Biochemist: The target is the polyisoprenoid-binding protein YceI from Mucilaginibacter, and the binder is a 71-residue minibinder.
Target sequence: MNKKYIAIILFFLTNCAFAQVKHTVTKSSITFKIRNMGINTDGNIGGLQASIQFDPANLNSSIIEATADVNTINSDNDLRDEHLKGDSFFDVAKYPKITVKSVSIKQKSGDNYIGQFNITIKARTKSVDVPFTYTVAGANASFKGTMKLKRSDFDLGGGSMVLSDDITIAIDVETSK
Starting binder sequence: MSEKEKKIDKKVKEIADFGQNAAFFLIEGKKVNLFEEFEKHKEYLKNHDHPKAKNLIKGINKLIKEIKKAQ

Predicted structure:
């Protein structure tokens, strides 16, 4: 009796010892801001799909990967959204997704972290540093980050006297563990 | 907000959207020939009190300059 179950018990113990802290996304918001015609233009992108393995005690083994669906882009103007989805900008017919993959994550102080991410938009990938906060309430957690990009780095339209090259992206993700 | 303030806010939003979409057409290499409309919009913005008016006038002037260079 005891010899038959020893291998089963050891198998479960080894698998439990290597368990990862996984987060399930429960709410998300990706918003962007860019200046156009001397005023801010705001918008959002939805369809977030994410794989979040994040443990403050084990940052070296933590991995954050996500995609967003550019077909969902919404700037509160239908014609502007058509421009943004078109060949000169996101070209969503060919490149429907934006992808981010973590490279490294460091704690700065308290709830403050900085992540190095590879972001892919269209045919280009750039490494960016993303400051974010991580806070916990029971089984729930909140990730809040800010990413700064340049349109010219990703072939998102040409030069303009009125449309800024600088994009600010606010990322707000709520999870359960 | 009064009915007058609501009408001004709506018109300023329409002007902003008009100018921003014209900027996209220009980036796409399309011809933009809306100078009379832009002059009417600047006149409206000059004659109405709105927090975005000064910046939109400056944006329209830059866009007109860019359109003339592209022609």
């Amino acid at each position: 009796m005891n010899k038959k179950y020893i291998a089963i018990i050891l198998f479960f113990l080894t698998n439990c010892a290597f368990a990862q802290v996984k987060h399930t996304v429960t709410k998300s918001s990706i918003t962007f801001k860019i200046r156009n015609m001397g005023i801010n233009t705001d918008g959002n992108i939805g369809g977030l799909q994410a794989s979040i393995q994040f443990d403050p005690a084990n940052l070296n083994s933590s991995i954050i990967e996500a995609t967003a669906d550019v077909n969902t882009i919404n700037s509160d103007n239908d014609l502007r959204d058509e421009h943004l989805k078109g060949d000169s900008f996101f070209d969503v017919a060919k490149y429907p997704k934006i992808t981010v993959k973590s490279v490294s994550i460091k704690q700065k102080s308290g709830d403050n972290y900085i992540g190095q991410f590879n972001i892919t938009i269209k045919a280009r990938t750039k490494s960016v540093d993303v400051p974010f906060t991580y806070t916990v309430a029971g089984a729930n957690a909140s990730f809040k980050g800010t990413m700064k990009l340049k349109r010219s780095d990703f072939d998102l339209g040409g030069g303009s006297m009125v449309l800024s090259d600088d994009i600010t992206i606010a990322i707000d993700v709520e999870t359960s563990k | 907000m009064s009915e007058k303030e609501k009408k001004i806010d709506k018109k300023v939003k329409e002007i902003a959207d008009f100018g921003q979409n014209a900027a996209f057409f220009l980036i796409e290499g399309k011809k933009v020939n809306l100078f009379e409309e832009f002059e009417k919009h600047k006149e409206y913005l000059k004659n109405h009190d709105h927090p975005k008016a000064k910046n939109l006038i400056k944006g329209i002037n830059k866009l007109i300059k860019e359109i003339k260079k592209a022609q």

Structural biologist: Every structure and every verdict on binding here comes from computation; nothing has been measured at the bench.

Biochemist: The first round makes one substitution, K52R. Lys52 sits on the binder's third helix and packs against the target's Ile39. How does the variant bind compared with the incumbent, which for now is the starting design?

Structural biologist: It is predicted to bind more weakly, so Lys52 stays. Arg52 still packs on the target's Ile39, and the binder's Asn21 even picks up contact with the target's His83. Both side chains are positively charged, and the contacts don't explain the loss.

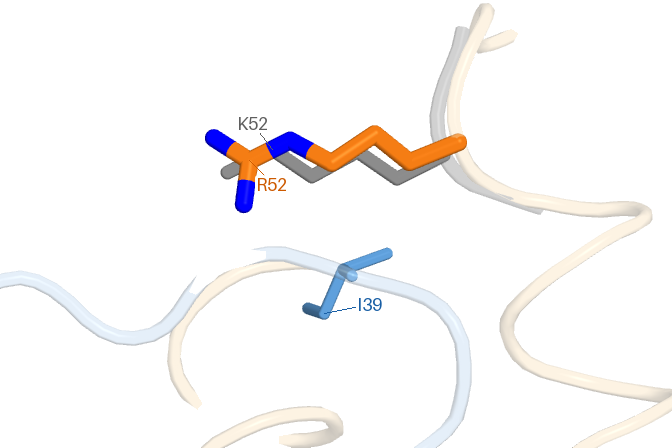
K52R in close-up, with the old side chain in gray, the new one in orange and the target's Ile39 in blue. These views use one predicted model apiece and draw its polar contacts as dashes; the text follows the consensus of the predictions, so the two can differ.

Biochemist: Next come four substitutions together: A16P, A23G, I60A and E66K. Ala16 and Ala23, on the first helix, only graze the target, at Ile39 and at Asn36 and Val162. On the third helix, Ile60 packs on the target's Met37, while Glu66 packs on Ser160 and Met161 and hydrogen-bonds to the backbone of Met161. Is this a neutral change for binding?

Structural biologist: No, the prediction is strongly detrimental, and the incumbent is unchanged. The model no longer places the binder with any confidence, so there are no new contacts to read. Proline tends to disrupt helices, which may contribute, but four changes arrived at once and none can be singled out.

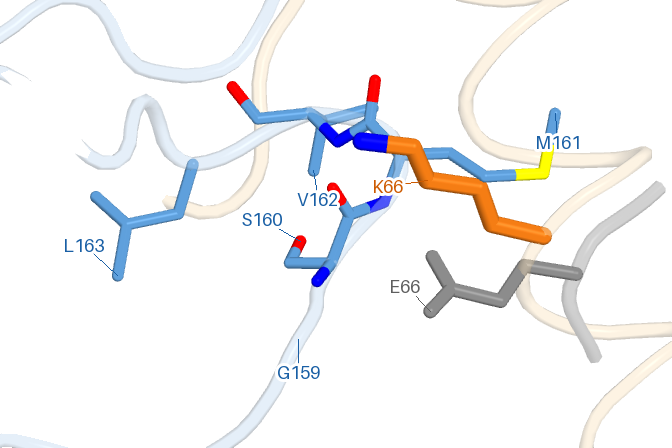
E66K laid onto the earlier design's pose, near the target's Gly159, Ser160, Met161, Val162 and Leu163.

Biochemist: Now A23S alone. Ala23 lies on the first helix, just grazing the target's Asn36 and Val162. How would you describe the impact on binding?

Structural biologist: Positive, most likely: the computed interface is plainly better, and A23S is carried forward in the new incumbent. Ser23 hydrogen-bonds to the target's Asn36, and the binder's Asp17 now packs on the target's Asn77. The likely reason is that serine brings a hydroxyl to a polar neighbor that alanine could not hydrogen-bond through its side chain.

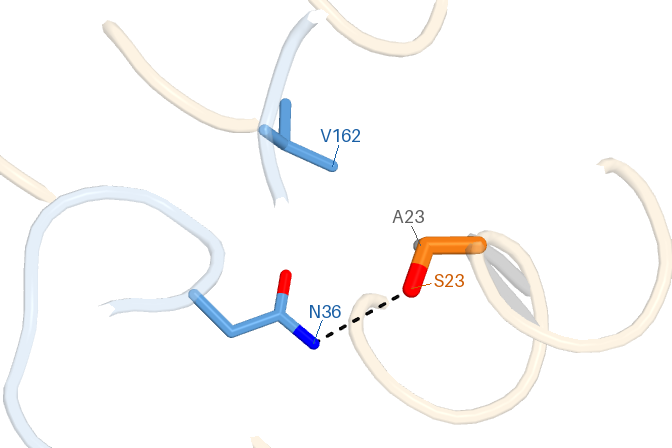
A23S in close-up, beside the target's Asn36 and Val162.

Biochemist: The following round combines F24H, K52Y, N55H and L63A. Phe24, on the first helix, packs on the target's Arg80, His83, Leu84, Phe89 and Leu163. The other three are on the third helix: Lys52 packs on Ile39, Asn55 packs on Gly38 and hydrogen-bonds to its backbone, and Leu63 packs on Met37 and Val162. What is the consequence for binding?

Structural biologist: Decline, and a large one by prediction, so the incumbent stands. Again the model settles on no trustworthy pose. L63A shrinks a greasy side chain and F24H swaps one for a more polar ring, so lost hydrophobic contact is a plausible cause, though the round can't apportion blame.

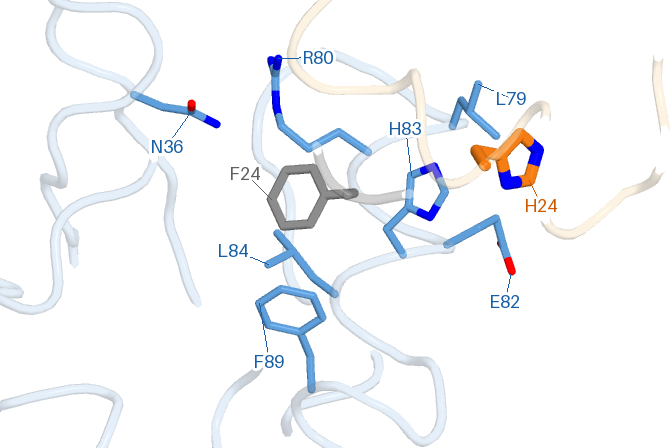
F24H laid onto the earlier design's pose, near the target's Asn36, Leu79, Arg80, Glu82, His83, Leu84 and Phe89.

Biochemist: Another set of four: F24L, K46R, N55D and K62L. Phe24 and Asn55 have the contacts I just gave. Lys46, on the second helix, has no steady target contact, and Lys62, on the third, only grazes the target's Met161 and Val162. Is it correct to say that this variant outperforms the incumbent?

Structural biologist: Incorrect; the two are predicted to be about on par, and the incumbent is kept. Leu24 holds on to the target's Arg80, His83 and Phe89 but gives up Leu84 and Leu163, while the binder's Glu28 gains packing on Phe89. Asp55 merely brushes Met37, Gly38 and Ile39, and positions 46 and 62 look much as before. Leucine is smaller than phenylalanine but still hydrophobic, which may be why the swap is tolerated.

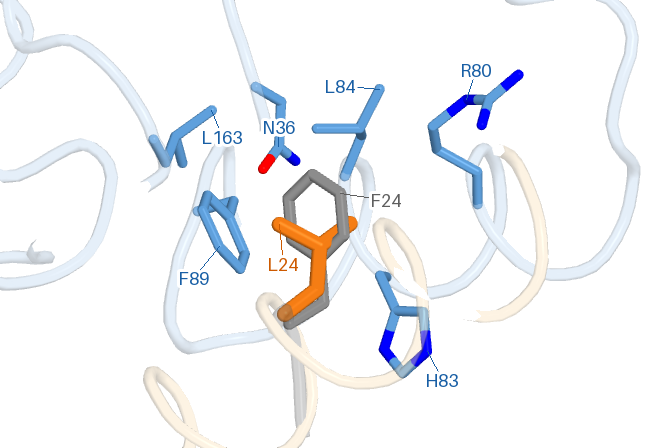
F24L in close-up, with the target's Asn36, Arg80, His83, Leu84, Phe89 and Leu163.

Biochemist: This round brings in bulk: Q20W, S23N, L56Y and I60Y. On the first helix, Gln20 hydrogen-bonds to the backbone of the target's Asn36 and to Thr41 and Arg80, and packs on Asn36 and Met37; Ser23 hydrogen-bonds to Asn36. On the third, Leu56 packs on Ile39 and Ile60 on Met37. How does the variant bind compared with the incumbent?

Structural biologist: Much more weakly, according to the prediction, so none of the four is kept. Trp20 does pack widely, on the target's Ile34, Asn36, Thr41, Arg80 and Leu163, and Asn23 packs on Val162. Tyr56 and Tyr60 keep their old partners. But the binder's Lys13 loses its salt bridge with the target's Asp76, and Asn21 its hydrogen bond to the backbone of Arg80. Those polar losses may outweigh the added packing, whichever substitution causes them.

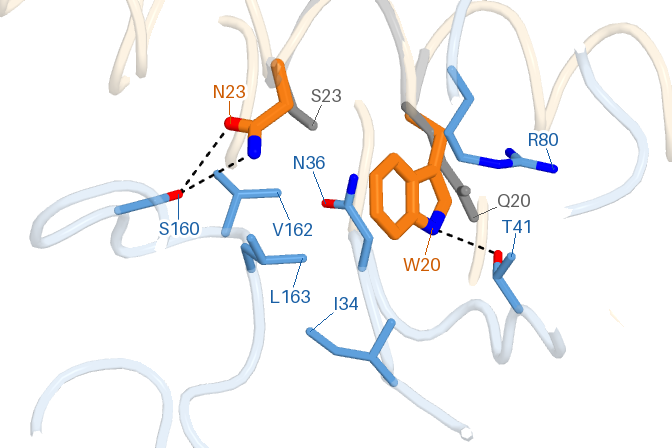
Q20W and S23N in close-up, with the target's Ile34, Asn36, Thr41, Arg80, Ser160, Val162 and Leu163.

Biochemist: Then N21I alone. Asn21, on the first helix, hydrogen-bonds to the target's Asn77 and to the backbone of Arg80, and packs on Leu79 and Arg80. Is the change neutral?

Structural biologist: No, it is predicted to be detrimental, and Asn21 stays. Ile21 still packs on the target's Leu79 and Arg80, but both hydrogen bonds vanish, and the binder's Asp17 stops packing on Asn77. Isoleucine's side chain cannot hydrogen-bond, which probably accounts for the drop.

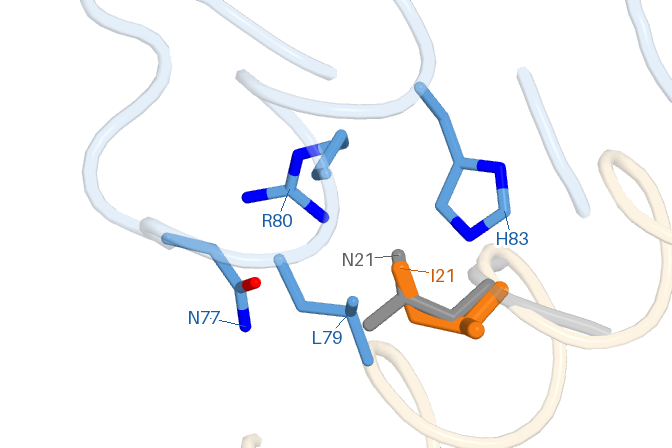
N21I in close-up, with the target's Asn77, Leu79, Arg80 and His83.

Biochemist: Next, K13A, S23A, I27L and K52L. On the first helix, Lys13 forms a salt bridge with the target's Asp76 and hydrogen-bonds to its backbone, Ser23 hydrogen-bonds to Asn36, and Ile27 packs on Phe89, Gly157, Ser160 and Leu163. Lys52, on the third, packs on Ile39. What is the likely impact?

Structural biologist: Negative, most likely, and severe in the model, so the incumbent holds. No reliable pose emerges. K13A removes the charge that pairs with the target's Asp76, a reasonable suspect, but the four effects can't be separated.

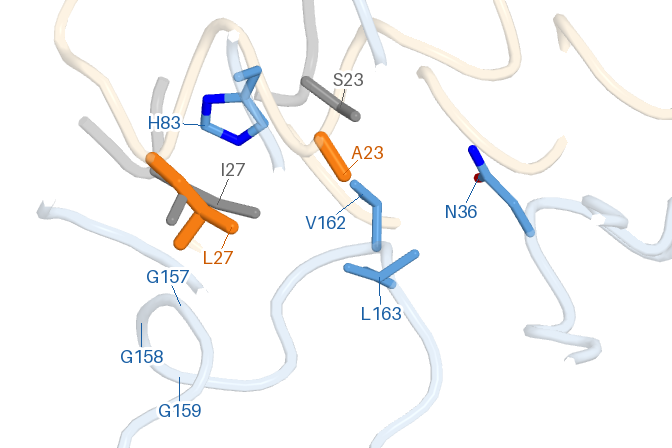
I27L and S23A in close-up, with the target's Asn36, His83, Gly157, Gly158, Gly159, Val162 and Leu163.

Biochemist: F24L returns, this time alone. Phe24 packs on the target's Arg80, His83, Leu84, Phe89 and Leu163. A verdict on the consequence?

Structural biologist: None, or close to it, by prediction; the incumbent keeps Phe24. As before, Leu24 touches the target's Arg80, His83 and Phe89, and the binder's Glu28 adds packing on Phe89. That gain may offset the contacts lost with the smaller side chain.

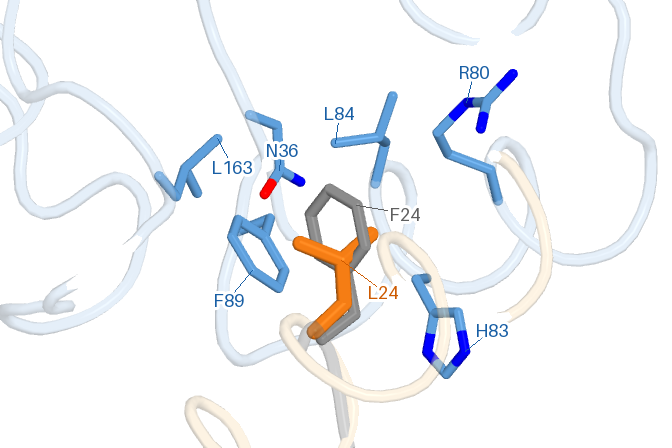
F24L as a single substitution, with the target's Asn36, Arg80, His83, Leu84, Phe89 and Leu163.

Biochemist: K62L also gets a round of its own. Lys62, on the third helix, just grazes the target's Met161 and Val162. Does the variant outperform the incumbent?

Structural biologist: Incorrect to say so; the predicted performance is about equal, and Lys62 remains. Leu62 packs on the target's Val162, greasy against greasy, but that small contact seems to add little.

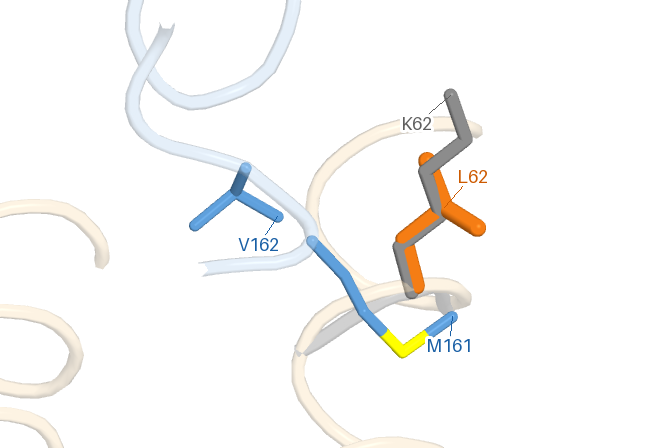
K62L in close-up, beside the target's Met161 and Val162.

Biochemist: Now N55G. Asn55, on the third helix, packs on the target's Gly38 and hydrogen-bonds to its backbone. How does the glycine variant compare?

Structural biologist: It is expected to bind about as well as the incumbent, which is left as it was. Gly55 only skims the target's Met37, Gly38 and Ile39, and the binder's Ser23 loses its hydrogen bond to Asn36. Glycine has no side chain to replace asparagine's bond, so that bond probably contributes little.

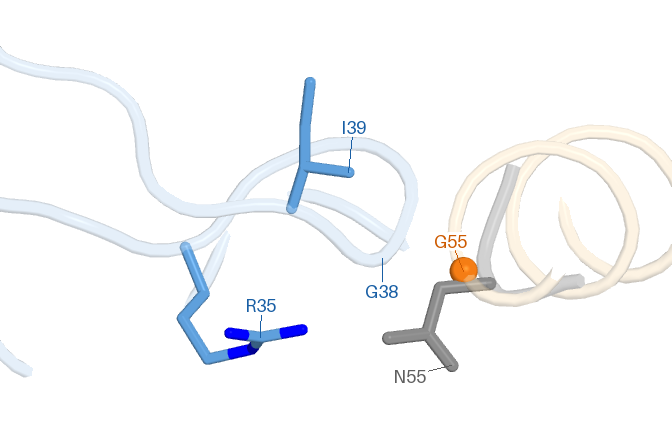
N55G in close-up, with the target's Arg35, Gly38 and Ile39.

Biochemist: F25E swaps an aromatic ring for a negative charge. Phe25, on the first helix, packs on the target's His83. Is that neutral?

Structural biologist: Yes, roughly neutral by prediction, and Phe25 stays in the incumbent. Glu25 barely reaches the target's His83. Since so different a side chain costs so little, the ring was probably not doing much for binding.

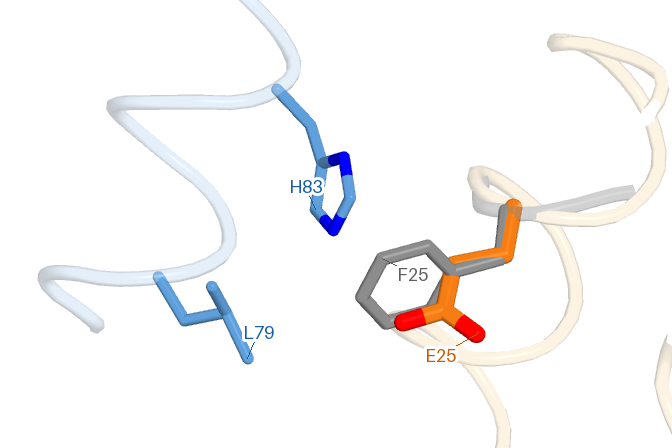
F25E in close-up, with the target's Leu79 and His83.

Biochemist: K65R is a gentler swap. Lys65, on the third helix, packs on the target's Met161. What impact do you see?

Structural biologist: Negligible, most likely, so the incumbent is unchanged. Arg65 touches the target's Met161 more lightly, but the positive charge is kept, which fits the flat prediction.

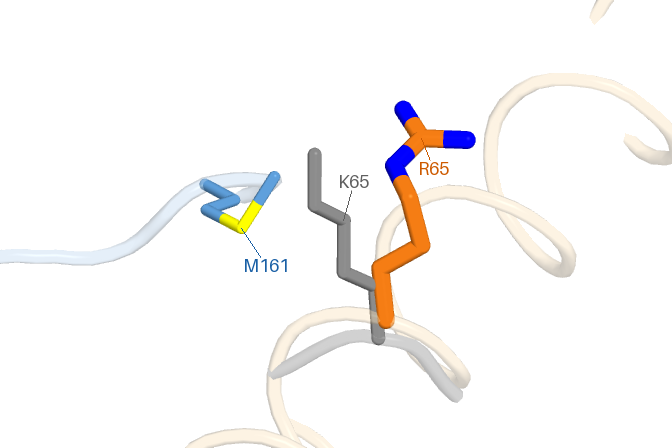
K65R in close-up, beside the target's Met161.

Biochemist: Here F24L, F25E and N55G are combined with A70S. Phe24 packs on the target's Arg80, His83, Leu84, Phe89 and Leu163, Phe25 on His83, and Asn55 on Gly38, with its backbone hydrogen bond. Ala70, near the end of the third helix, has no steady target contact. One word?

Structural biologist: Improvement, a plain one in the predictions. The new incumbent carries all four alongside A23S. Leu24 packs on the target's Arg80, His83 and Phe89, Glu25 packs on His83, and Glu28 gains Phe89. Gly55 only grazes its neighbors, and Ser70 touches nothing steadily. The first three were each about neutral alone, and A70S was never tested alone, so the gain belongs to the combination; the contacts don't explain it.

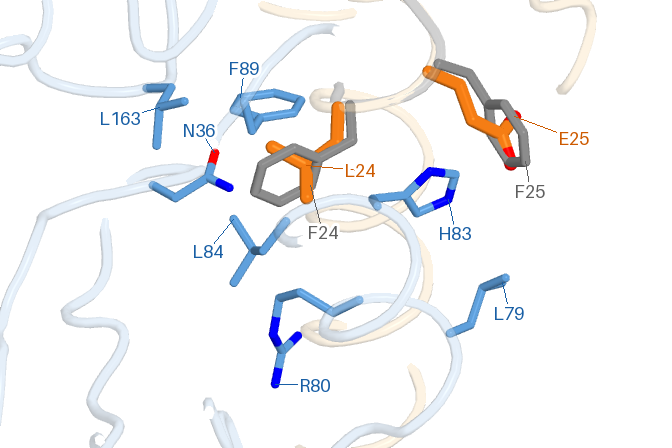
F24L and F25E in close-up, with the target's Asn36, Leu79, Arg80, His83, Leu84, Phe89 and Leu163.

Biochemist: The next variant partly turns back: S23A, L24F and E25F, plus G55D. Ser23 hydrogen-bonds to the target's Asn36, Leu24 packs on Arg80, His83 and Phe89, Glu25 packs on His83, and Gly55 grazes Met37, Gly38 and Ile39. Does it outperform the incumbent?

Structural biologist: Incorrect; it is predicted to underperform, and the incumbent stays. Phe24 regains the target's Leu84 and Leu163, Phe25 packs on Leu79 as well as His83, and Asp55 packs on Gly38. Yet Ala23 forms no hydrogen bond to Asn36, and the binder's Lys13 loses its bond to the backbone of Asp76. Losing serine's hydroxyl may matter, given the earlier round at position 23, but this one doesn't isolate it.

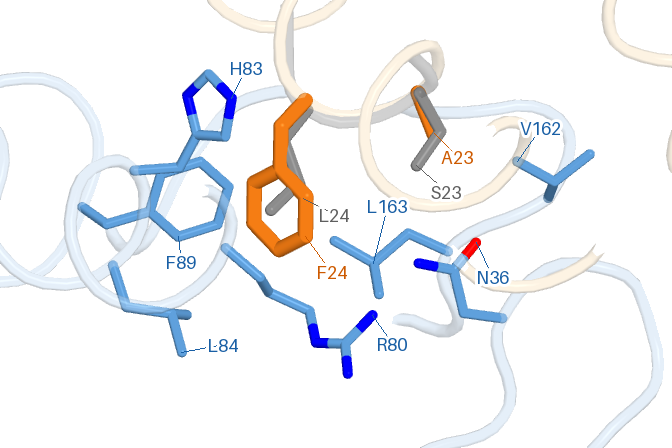
L24F and S23A in close-up, with the target's Asn36, Arg80, His83, Leu84, Phe89, Val162 and Leu163.

Biochemist: Four on the first helix now: K13A, D17E, L24Y and E28R. Lys13 has its salt bridge with the target's Asp76 and its bond to that backbone. Asp17 pairs with Arg80, and both hydrogen-bonds to and packs on Asn77. Leu24 packs on Arg80, His83 and Phe89; Glu28 packs on His83 and Phe89 and hydrogen-bonds to His83. How does this compare with the incumbent?

Structural biologist: It is predicted to bind far more weakly, and nothing is carried forward. Ala13 has no steady contact. Glu17 keeps its hydrogen bond to the target's Asn77 but not the salt bridge with Arg80. Tyr24 and Arg28 both lose Phe89, though Arg28 still bonds to His83. The binder's Asn21 also loses its hydrogen bonds. Two missing salt bridges are a likely cause, with the shares unknown.

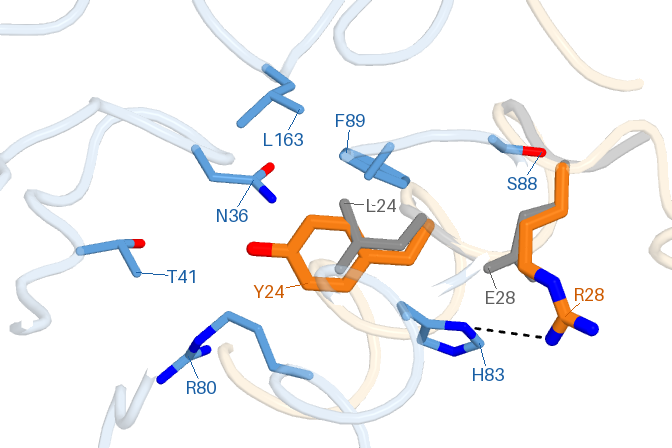
L24Y and E28R in close-up, with the target's Asn36, Thr41, Arg80, His83, Ser88, Phe89 and Leu163.

Biochemist: N61D puts a negative charge on the third helix, where Asn61 has no steady target contact. Neutral?

Structural biologist: Yes, about neutral by prediction, and Asn61 stays. Asp61 doesn't touch the target steadily either, so little change is unsurprising.

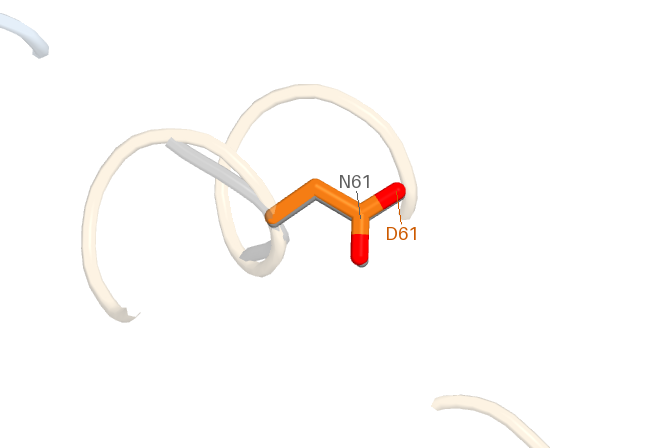
N61D in close-up, where no target residue is close enough to be drawn.

Biochemist: K62L again, now on the updated incumbent, where Lys62 still just grazes the target's Met161 and Val162. What impact this time?

Structural biologist: Negligible, most likely, so the incumbent keeps Lys62. Leu62 grazes the same two residues. Elsewhere, the binder's Asn21 gains packing on the target's His83 while Gln20 loses Thr41. The position's light contact probably explains its tolerance.

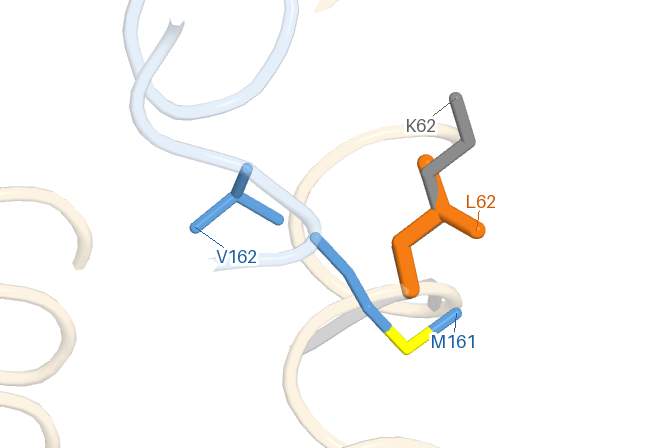
K62L on the updated incumbent, beside the target's Met161 and Val162.

Biochemist: Which design stands at the end?

Structural biologist: The one carrying A23S, F24L, F25E, N55G and A70S, predicted to be far better than the start, with a confident modelled interface.
Final binder sequence: MSEKEKKIDKKVKEIADFGQNASLELIEGKKVNLFEEFEKHKEYLKNHDHPKAKGLIKGINKLIKEIKKSQ

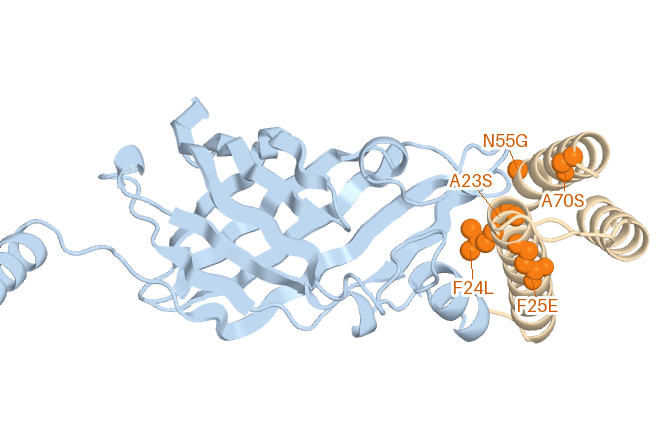
The whole final complex, with the target in pale blue, the binder in pale orange and the side chains that differ from the start as orange spheres.

Biochemist: So what does this target want from a binder?

Structural biologist: The predictions favor a first helix that is polar at one end and greasy further along. Asn21 is the clearest case for a hydrogen-bonding side chain, facing the target's Asn77 and Arg80; isoleucine alone there costs binding. Serine at 23 is favored over alanine, probably for its reach to Asn36. Lys13 and Asp17 offer charges opposite to those of Asp76 and Arg80, and Gln20 bonds to Asn36, Thr41 and Arg80. Keeping all three looks wise, though they were only changed within groups.

Biochemist: And the greasy part?

Structural biologist: Position 24 wants a hydrophobic side chain against Arg80, His83 and Phe89; leucine and phenylalanine are about equal when swapped alone. Ile27, and on the third helix Leu56, Ile60 and Leu63, supply the rest of the packing, and Glu66 holds the backbone of Met161. Changes at those five appeared only in groups that fared far worse, so their individual weight is unproven. Lys52 is best left alone, for reasons the contacts don't reveal.

Biochemist: Where is there freedom, and what should be avoided?

Structural biologist: Positions 25, 55, 61, 62 and 65 each tolerate a single swap with little predicted change, so they suit tuning for other properties. What the predictions disfavor is a greasy residue at 21, and groups of changes that strip the charges at 13 and 17 or disturb several packing positions at once. More contact is no guarantee either: the round with Trp20 gained plenty of it and still fell far behind.